Engineer: The target is TsaB, a tRNA threonylcarbamoyladenosine biosynthesis protein from Gammaproteobacteria: MSEPKLLAIDSATEYCSVAYSDGEQLVFRGQEAPRQHADLLLPFVQQVLAEAGSSLAELDAIIVGRGPGSFTGVRIAAGIAQGLAFSQRIPLVGVSSLQAMAQQAWRLGQVSQVLAAIDARMGEVYAGTYQVENGLMVAQHAEVVCAPNTIVTALDMAGNMAGNTAANVAAKKEQRSEWYGVGTGFVTYAAELAEALANVGATVVATHAEATVHFPHAIDMLALGRDAFLRGQAVPASEFELHYVRNEVTWQKLPGRG

The starting binder is a nanobody: EVQLLESGGGEVQPGGSLRLSCAASGFTFRDYIMSWYRQAPGKQREWVSTITPGGLTYYAESVKGRFTISRDNAKNTLYLQMSSLRAEDTAVYYCATSQGTRYKFSDESFYDYWGQGTLVTVKP

Predicted starting complex, target first:
Amino acid sequence: MSEPKLLAIDSATEYCSVAYSDGEQLVFRGQEAPRQHADLLLPFVQQVLAEAGSSLAELDAIIVGRGPGSFTGVRIAAGIAQGLAFSQRIPLVGVSSLQAMAQQAWRLGQVSQVLAAIDARMGEVYAGTYQVENGLMVAQHAEVVCAPNTIVTALDMAGNMAGNTAANVAAKKEQRSEWYGVGTGFVTYAAELAEALANVGATVVATHAEATVHFPHAIDMLALGRDAFLRGQAVPASEFELHYVRNEVTWQKLPGRG
Amino acid sequence: EVQLLESGGGEVQPGGSLRLSCAASGFTFRDYIMSWYRQAPGKQREWVSTITPGGLTYYAESVKGRFTISRDNAKNTLYLQMSSLRAEDTAVYYCATSQGTRYKFSDESFYDYWGQGTLVTVKP
């Protein structure tokens, strides 16, 4: 089987990125650009494809950051991916923002056990736990939304519902009691998350100086999405769905907020 | 100063195995694409394998299924596990690296730094 030609795009967070690979090359762009996702993502796609000497017609799939994250940013990436895919019938692969941040931690620091948390606003986080298997981060359960002080209960309940109690935070007595924290949840709620884990005898390292991961990157989404594509998980653009972890949304913008 | 030092070469019988290492220093290893190239006597240097910063691996058709590239970013070391070795694999093996936002894996001009090489000899 020849190497697939893949384009990954993400704007679910403050970091906007695009990456392309076809087995002969890797080309990417990325920039921290709050509130500029619409202005950067499509130009990045055009630049990456032009430098690669590739085109939309040659793509085997588009890998798209499907959230969780900024509501607007996730929809911009999905809309661009669906628009690009429409004209060429390109299938889409969604990749979790939480999983991609965990994958980045593996890339940067070889960490094997990650607790990912994104500031979900309104005193909550989106969160999940990930364990590396054969160089790729594997989700241990469905993603959750919860208050930071309830994170262990929420994660362990999700693990129990997934039939994966070996991955539970509270139940760990071995190497899995040490967690690496990634994402903006560990910026906004650092003290609360650390206390919640300490209450169950777990520890978390989420640093701000070295190898800190706050945002996903399309390079890591390429790795995860390539595996998903090869496992037959690409879908037609018309069937692509965004992940909405927060299931009851009465959504209103506050004055002065984007 | 960027330095790349290959090791692990030697003589091996057909069908045998060897593991090459490339120790790196003087740069932020985890941000760099890493590749193996090889040069047989009297031949041009050819691409063997690449591992990206994101961990994707790629192989030349002649080695696919027999060679495995890997990296340990904590130890700043690149590896090439070679198995089912054949006489045609006899060559000096080089590691090469570059940083940037664009790479063509089999194009030597995209690599800024090269090691001195390690000799692998597969007996006829």

Where does it sit?

Analyst: Every structure and binding verdict here comes from prediction rather than measurement. Numbering runs sequentially along each chain, without an antibody scheme. The binder's CDR3 loop pairs backbone to backbone with the target's Glu24, Leu26 and Phe28, along a strand and the loop before it. CDR2 meets target Glu3, Ser21, Gly23 and Leu26, plus a helix carrying Leu222, Ala223 and Arg226. CDR1 and the framework reach target Arg107 and Leu108 on another helix.

Engineer: If tyrosine 58 to arginine and tyrosine 103 to arginine go into the binder, is the complex more or less stable?

Analyst: Much less stable, by prediction. In the start, Tyr58 in CDR2 rests against target Glu3 and Gly23 and hydrogen-bonds to Ser21, while Tyr103 in CDR3 lies on target Leu26. The variant has no reliable pose, and neither mutation can be singled out. The start remains the baseline.

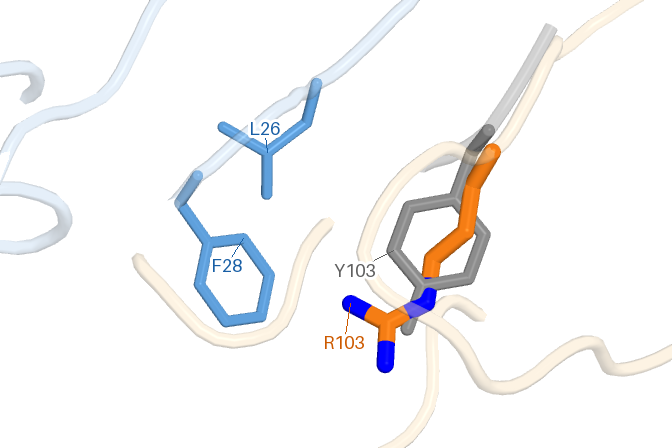
Tyrosine 103 to arginine near target Leu26 and Phe28, with the old side chain gray, the new one orange and target residues blue. The close-ups each come from a single predicted structure, whose polar contacts are dashed; the text goes by what most predictions agree on, which may be fewer bonds.

Engineer: Weaker or stronger: the binder with arginine 102 to valine and tyrosine 103 to valine?

Analyst: Stronger in the model, so this becomes the baseline. Val102 keeps the arginine's contacts with target Val27 and Glu51, minus a hydrogen bond to the Glu51 backbone. Val103 gives up packing against target Leu26 but keeps their backbone bond. Valine favors an extended backbone, which may suit this strand pairing, though the two mutations share the credit.

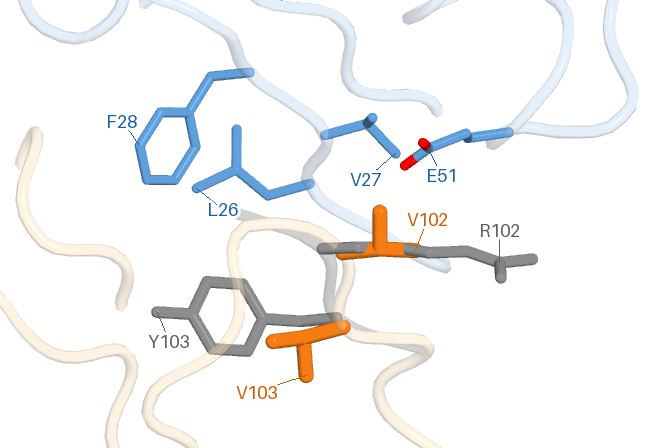
Arginine 102 and tyrosine 103 to valine, beside target Leu26, Val27, Phe28 and Glu51.

Engineer: Tell me whether the variant with leucine 56 to isoleucine and phenylalanine 105 to arginine gains or loses affinity.

Analyst: It loses a great deal of predicted affinity. Leu56 in CDR2 ordinarily leans on target Leu222, Ala223 and Arg226, and Phe105 in CDR3 covers target Gly23 through Leu26. Both patches change together, and the variant cannot be placed with confidence.

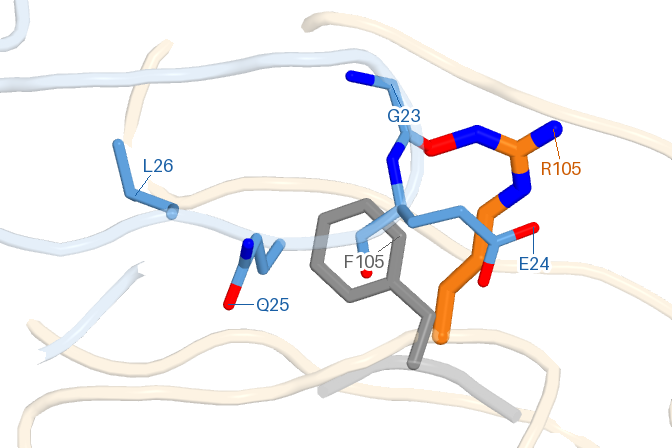
Phenylalanine 105 to arginine, beside target Gly23 through Leu26.

Engineer: Before I put leucine 56 to isoleucine alone on the order sheet, does it hurt binding?

Analyst: No, it's predicted to be essentially neutral, and the baseline keeps leucine. Ile56 reaches the same three helix residues on the target. That points to arginine 105 as the cause of the previous loss.

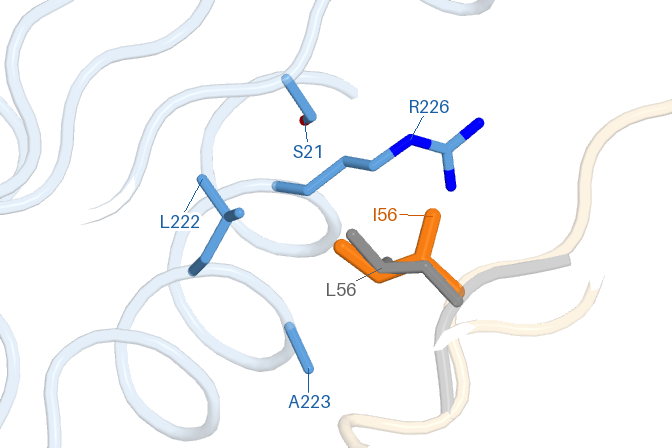
Leucine 56 to isoleucine, near target Leu222, Ala223 and Arg226.

Engineer: With isoleucine 33 to valine and tyrosine 58 to glycine, is the complex more or less stable?

Analyst: Far more stable, as computed, and both enter the baseline. Position 33 in CDR1 only grazes target Leu26 either way. Gly58 sheds the tyrosine's packing and hydrogen bond and just brushes target Gly23. Elsewhere, binder Arg30 gains a salt bridge to target Glu210, while binder Pro53 and Arg71 lose backbone hydrogen bonds with target Arg107 and Gln110. Removing bulk may let the nanobody settle differently.

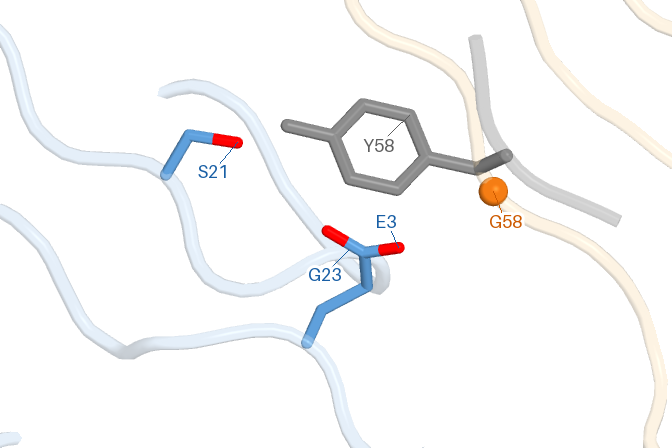
Tyrosine 58 to glycine, near target Glu3, Ser21 and Gly23.

Engineer: Weaker or stronger with leucine 56 to phenylalanine and tyrosine 59 to lysine?

Analyst: Much weaker, the prediction says, with no trustworthy pose. Binder Tyr59 hardly reaches target Gly23, whereas Leu56 sits directly against the target helix. A phenyl ring may be too large there, but the lysine could also contribute.

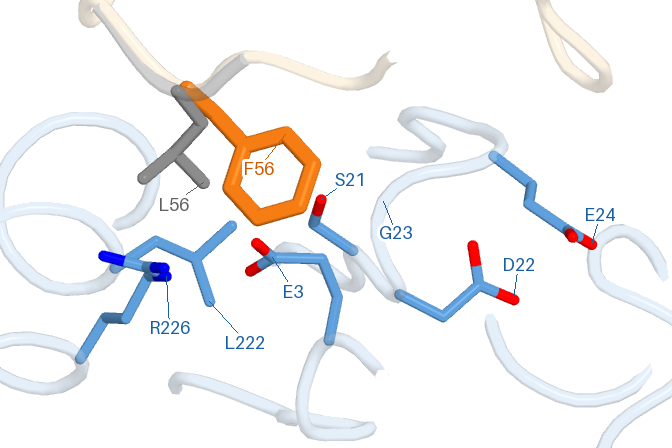
Leucine 56 to phenylalanine, overlaid on the baseline pose near target Ser21, Leu222 and Arg226.

Engineer: Does the phenylalanine 105 to leucine variant gain or lose affinity?

Analyst: Its expected affinity falls sharply. Phe105 spreads over four target residues, Gly23 through Leu26, and makes a backbone bond with Glu24. With leucine, no dependable complex emerges. Being hydrophobic seems insufficient here, and the broad, flat ring probably matters.

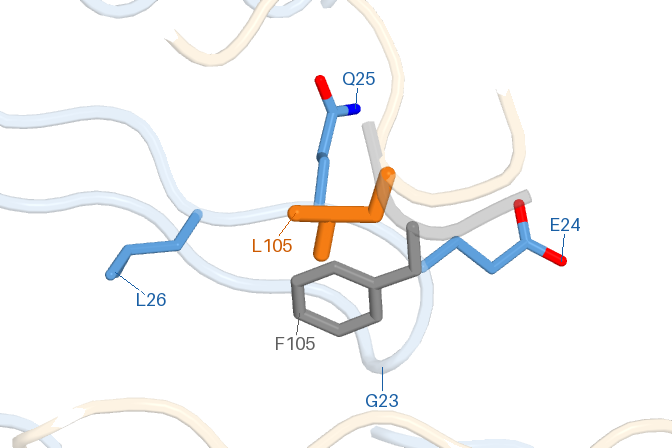
Phenylalanine 105 to leucine, overlaid on the baseline pose beside target Gly23 through Leu26.

Engineer: Before I order leucine 56 to isoleucine with threonine 101 to alanine, does that hurt binding?

Analyst: Yes, predicted binding suffers. Ala101 in CDR3 keeps the backbone bond and packing with target Phe28, but lacks the hydroxyl and loses the hydrogen bond to target Arg29. Isoleucine's earlier neutrality makes alanine the suspect. However, the baseline has since changed, and Ile56 now misses target Leu222, so either could contribute.

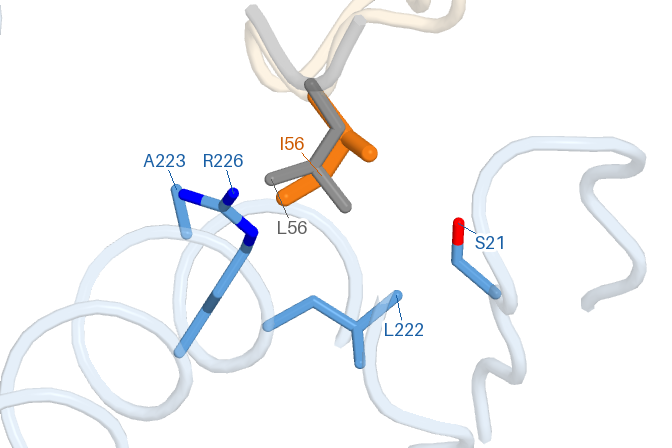
Leucine 56 to isoleucine, with target Ser21, Leu222, Ala223 and Arg226.

Engineer: If arginine 30 to aspartate and valine 103 to leucine go in, is the complex more or less stable?

Analyst: Far less stable in the model, which finds no convincing placement. Arg30 in CDR1 lies against target Leu108 and holds Glu210 through a salt bridge and a hydrogen bond to its backbone. Aspartate could repel that glutamate, and leucine may suit the CDR3 strand less than valine. The effects can't be separated.

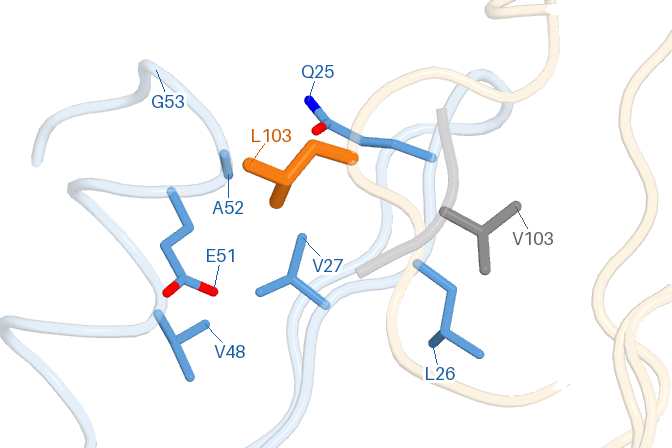
Valine 103 to leucine, overlaid on the baseline pose near target Gln25, Leu26, Val27 and Glu51.

Engineer: Weaker or stronger: threonine 57 to aspartate with tyrosine 59 to arginine?

Analyst: Neither, by prediction, so the baseline stands. Both original CDR2 residues only skim the target, as does Asp57. Arg59 adds a salt bridge to target Glu3, but an exposed charge pair may gain little over contact with water, or the aspartate may offset it.

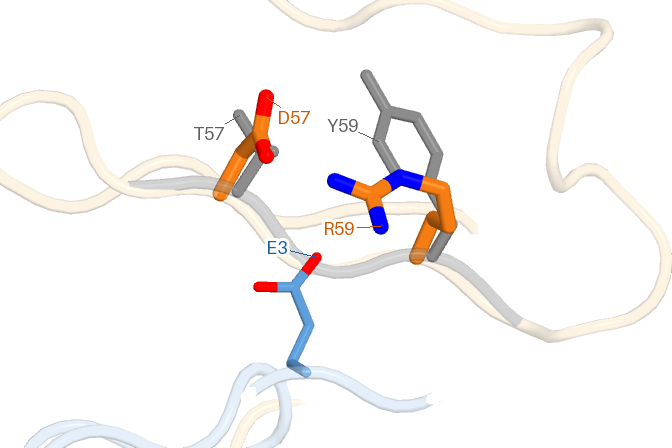
Threonine 57 to aspartate and tyrosine 59 to arginine, with target Glu3.

Engineer: Tell me whether threonine 57 to lysine gains or loses affinity.

Analyst: It loses computed affinity by a wide margin. Threonine and lysine both make only glancing contact with target Glu3 and Gly23, so the contacts don't explain the drop.

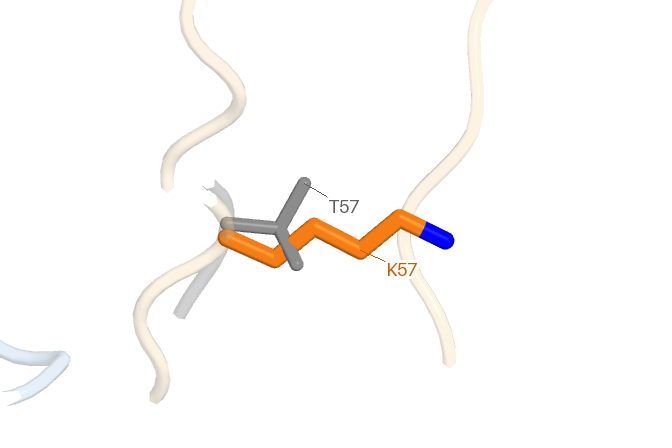
Threonine 57 to lysine, with no target residue close enough to draw.

Engineer: Before arginine 30 to methionine and aspartate 31 to isoleucine go on the order sheet, do they hurt binding?

Analyst: Yes, binding is expected to suffer. Met30 still touches target Leu108 and Glu210, but without the salt bridge or hydrogen bond. Position 31 stays at the fringe of Leu108, and binder Leu56 slips off target Ala223. Any of these losses might matter, and neither mutation is isolated.

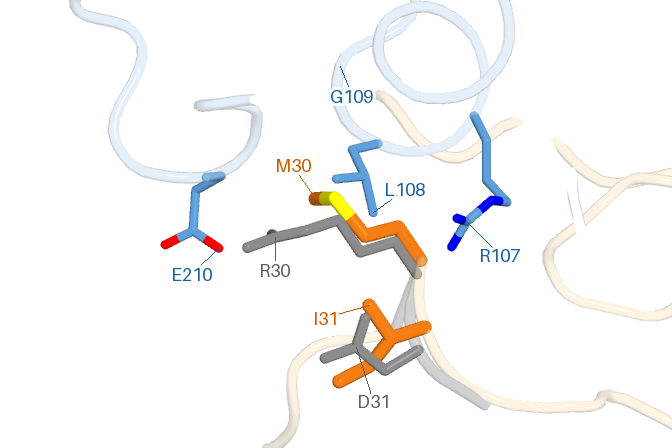
Arginine 30 to methionine and aspartate 31 to isoleucine, near target Arg107, Leu108 and Glu210.

Engineer: Is the complex more or less stable with arginine 30 to leucine and valine 103 to tyrosine?

Analyst: Much less stable, as modelled. Leu30 keeps target Leu108 but loses Glu210. Tyr103 regains its packing against target Leu26, and binder Lys104 picks up packing and a hydrogen bond with target Gln25. Those additions evidently don't compensate, though which mutation costs more is unclear.

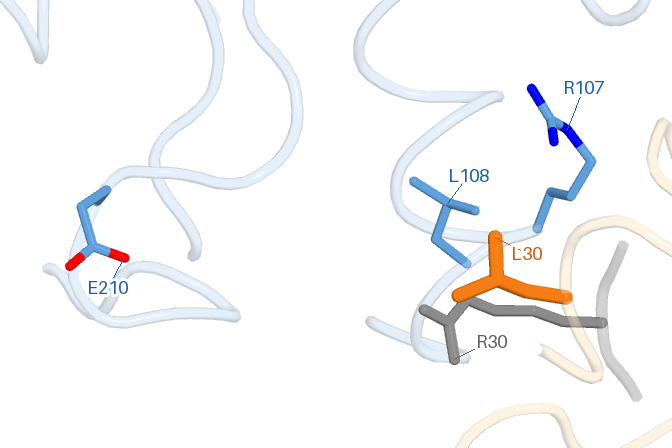
Arginine 30 to leucine, near target Arg107, Leu108 and Glu210.

Engineer: Weaker or stronger: the binder with phenylalanine 105 to glutamine?

Analyst: Far weaker in the prediction, and its pose is uncertain. A flexible polar side chain replaces the ring lying across target Gly23 through Leu26. Arginine, leucine and glutamine all fare badly here, which suggests that this surface wants an aromatic face.

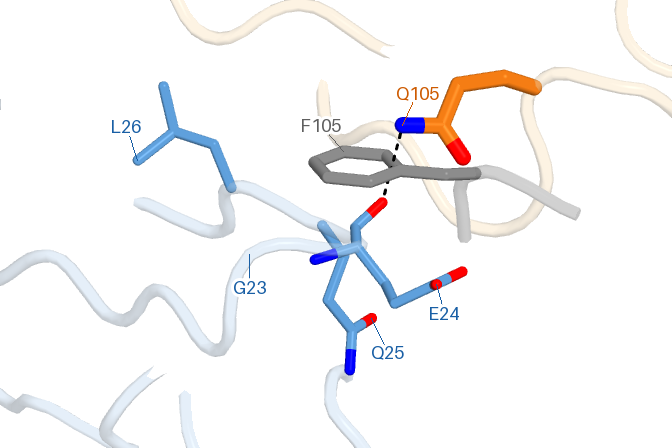
Phenylalanine 105 to glutamine, beside target Gly23 through Leu26.

Engineer: Does the arginine 30 to tyrosine variant gain or lose affinity?

Analyst: It gains predicted affinity and becomes the baseline. Tyr30 rests on target Leu108 and gives up the Glu210 contacts, so that salt bridge is dispensable. Meanwhile, binder Asp31 forms a salt bridge with target Arg107, and framework Ala74 meets target Gln110. The ring may seat CDR1 in a way that allows these contacts, which the methionine and leucine variants don't gain.

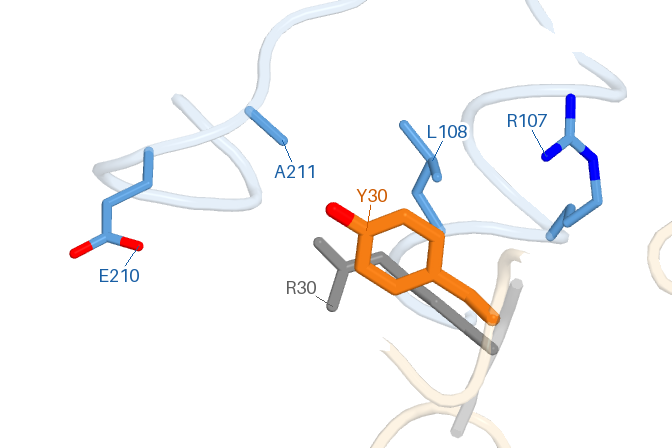
Arginine 30 to tyrosine, near target Arg107, Leu108, Glu210 and Ala211.

Engineer: Before I order glycine 58 to tyrosine, does it hurt binding?

Analyst: Yes, modelled binding suffers badly, so glycine stays. Tyr58 recovers its contacts with target Glu3, Gly23 and Ser21, and binder Lys104 meets target Gln25, but Ala74 leaves target Gln110. This isolates position 58 and suggests that glycine drives the earlier gain made alongside valine 33. Perhaps the ring makes local contacts at the expense of the overall fit.

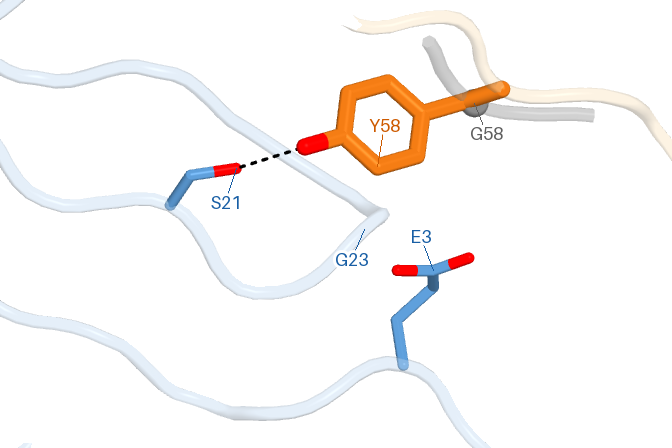
Glycine 58 to tyrosine, near target Glu3, Ser21 and Gly23.

Engineer: Which design comes out best overall?

Analyst: The one carrying Tyr30, Val33, Gly58, Val102 and Val103. It is predicted to bind far better than the start, with a confidently modelled interface: EVQLLESGGGEVQPGGSLRLSCAASGFTFYDYVMSWYRQAPGKQREWVSTITPGGLTGYAESVKGRFTISRDNAKNTLYLQMSSLRAEDTAVYYCATSQGTVVKFSDESFYDYWGQGTLVTVKP

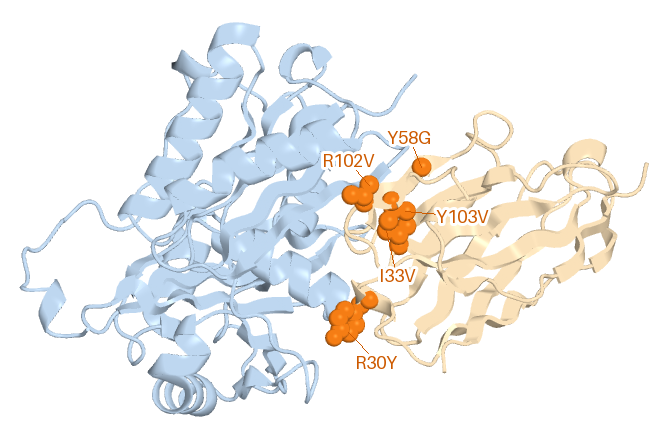
The whole final complex, with the target pale blue, the binder pale orange and side chains that differ from the start as orange spheres.

Engineer: So what does this target want from a binder?

Analyst: The predictions favor a CDR3 that pairs with the target backbone from Glu24 to Phe28, using Thr101, the valine pair at 102 and 103, and especially the ring of Phe105. In CDR2 they favor a medium aliphatic residue at 56 against the target helix, with leucine the safer choice, and glycine over tyrosine at 58. In CDR1 they favor Tyr30 on target Leu108 and Asp31 paired with target Arg107, supported by framework Asn73 and Ala74.

They argue against arginine, leucine or glutamine at 105 and lysine at 57. Phenylalanine at 56, aspartate at 30 and arginines at 58 and 103 are also suspect, though only from paired mutations. Extra contacts alone are a poor guide here, since predicted binding can improve when a side chain gives some up.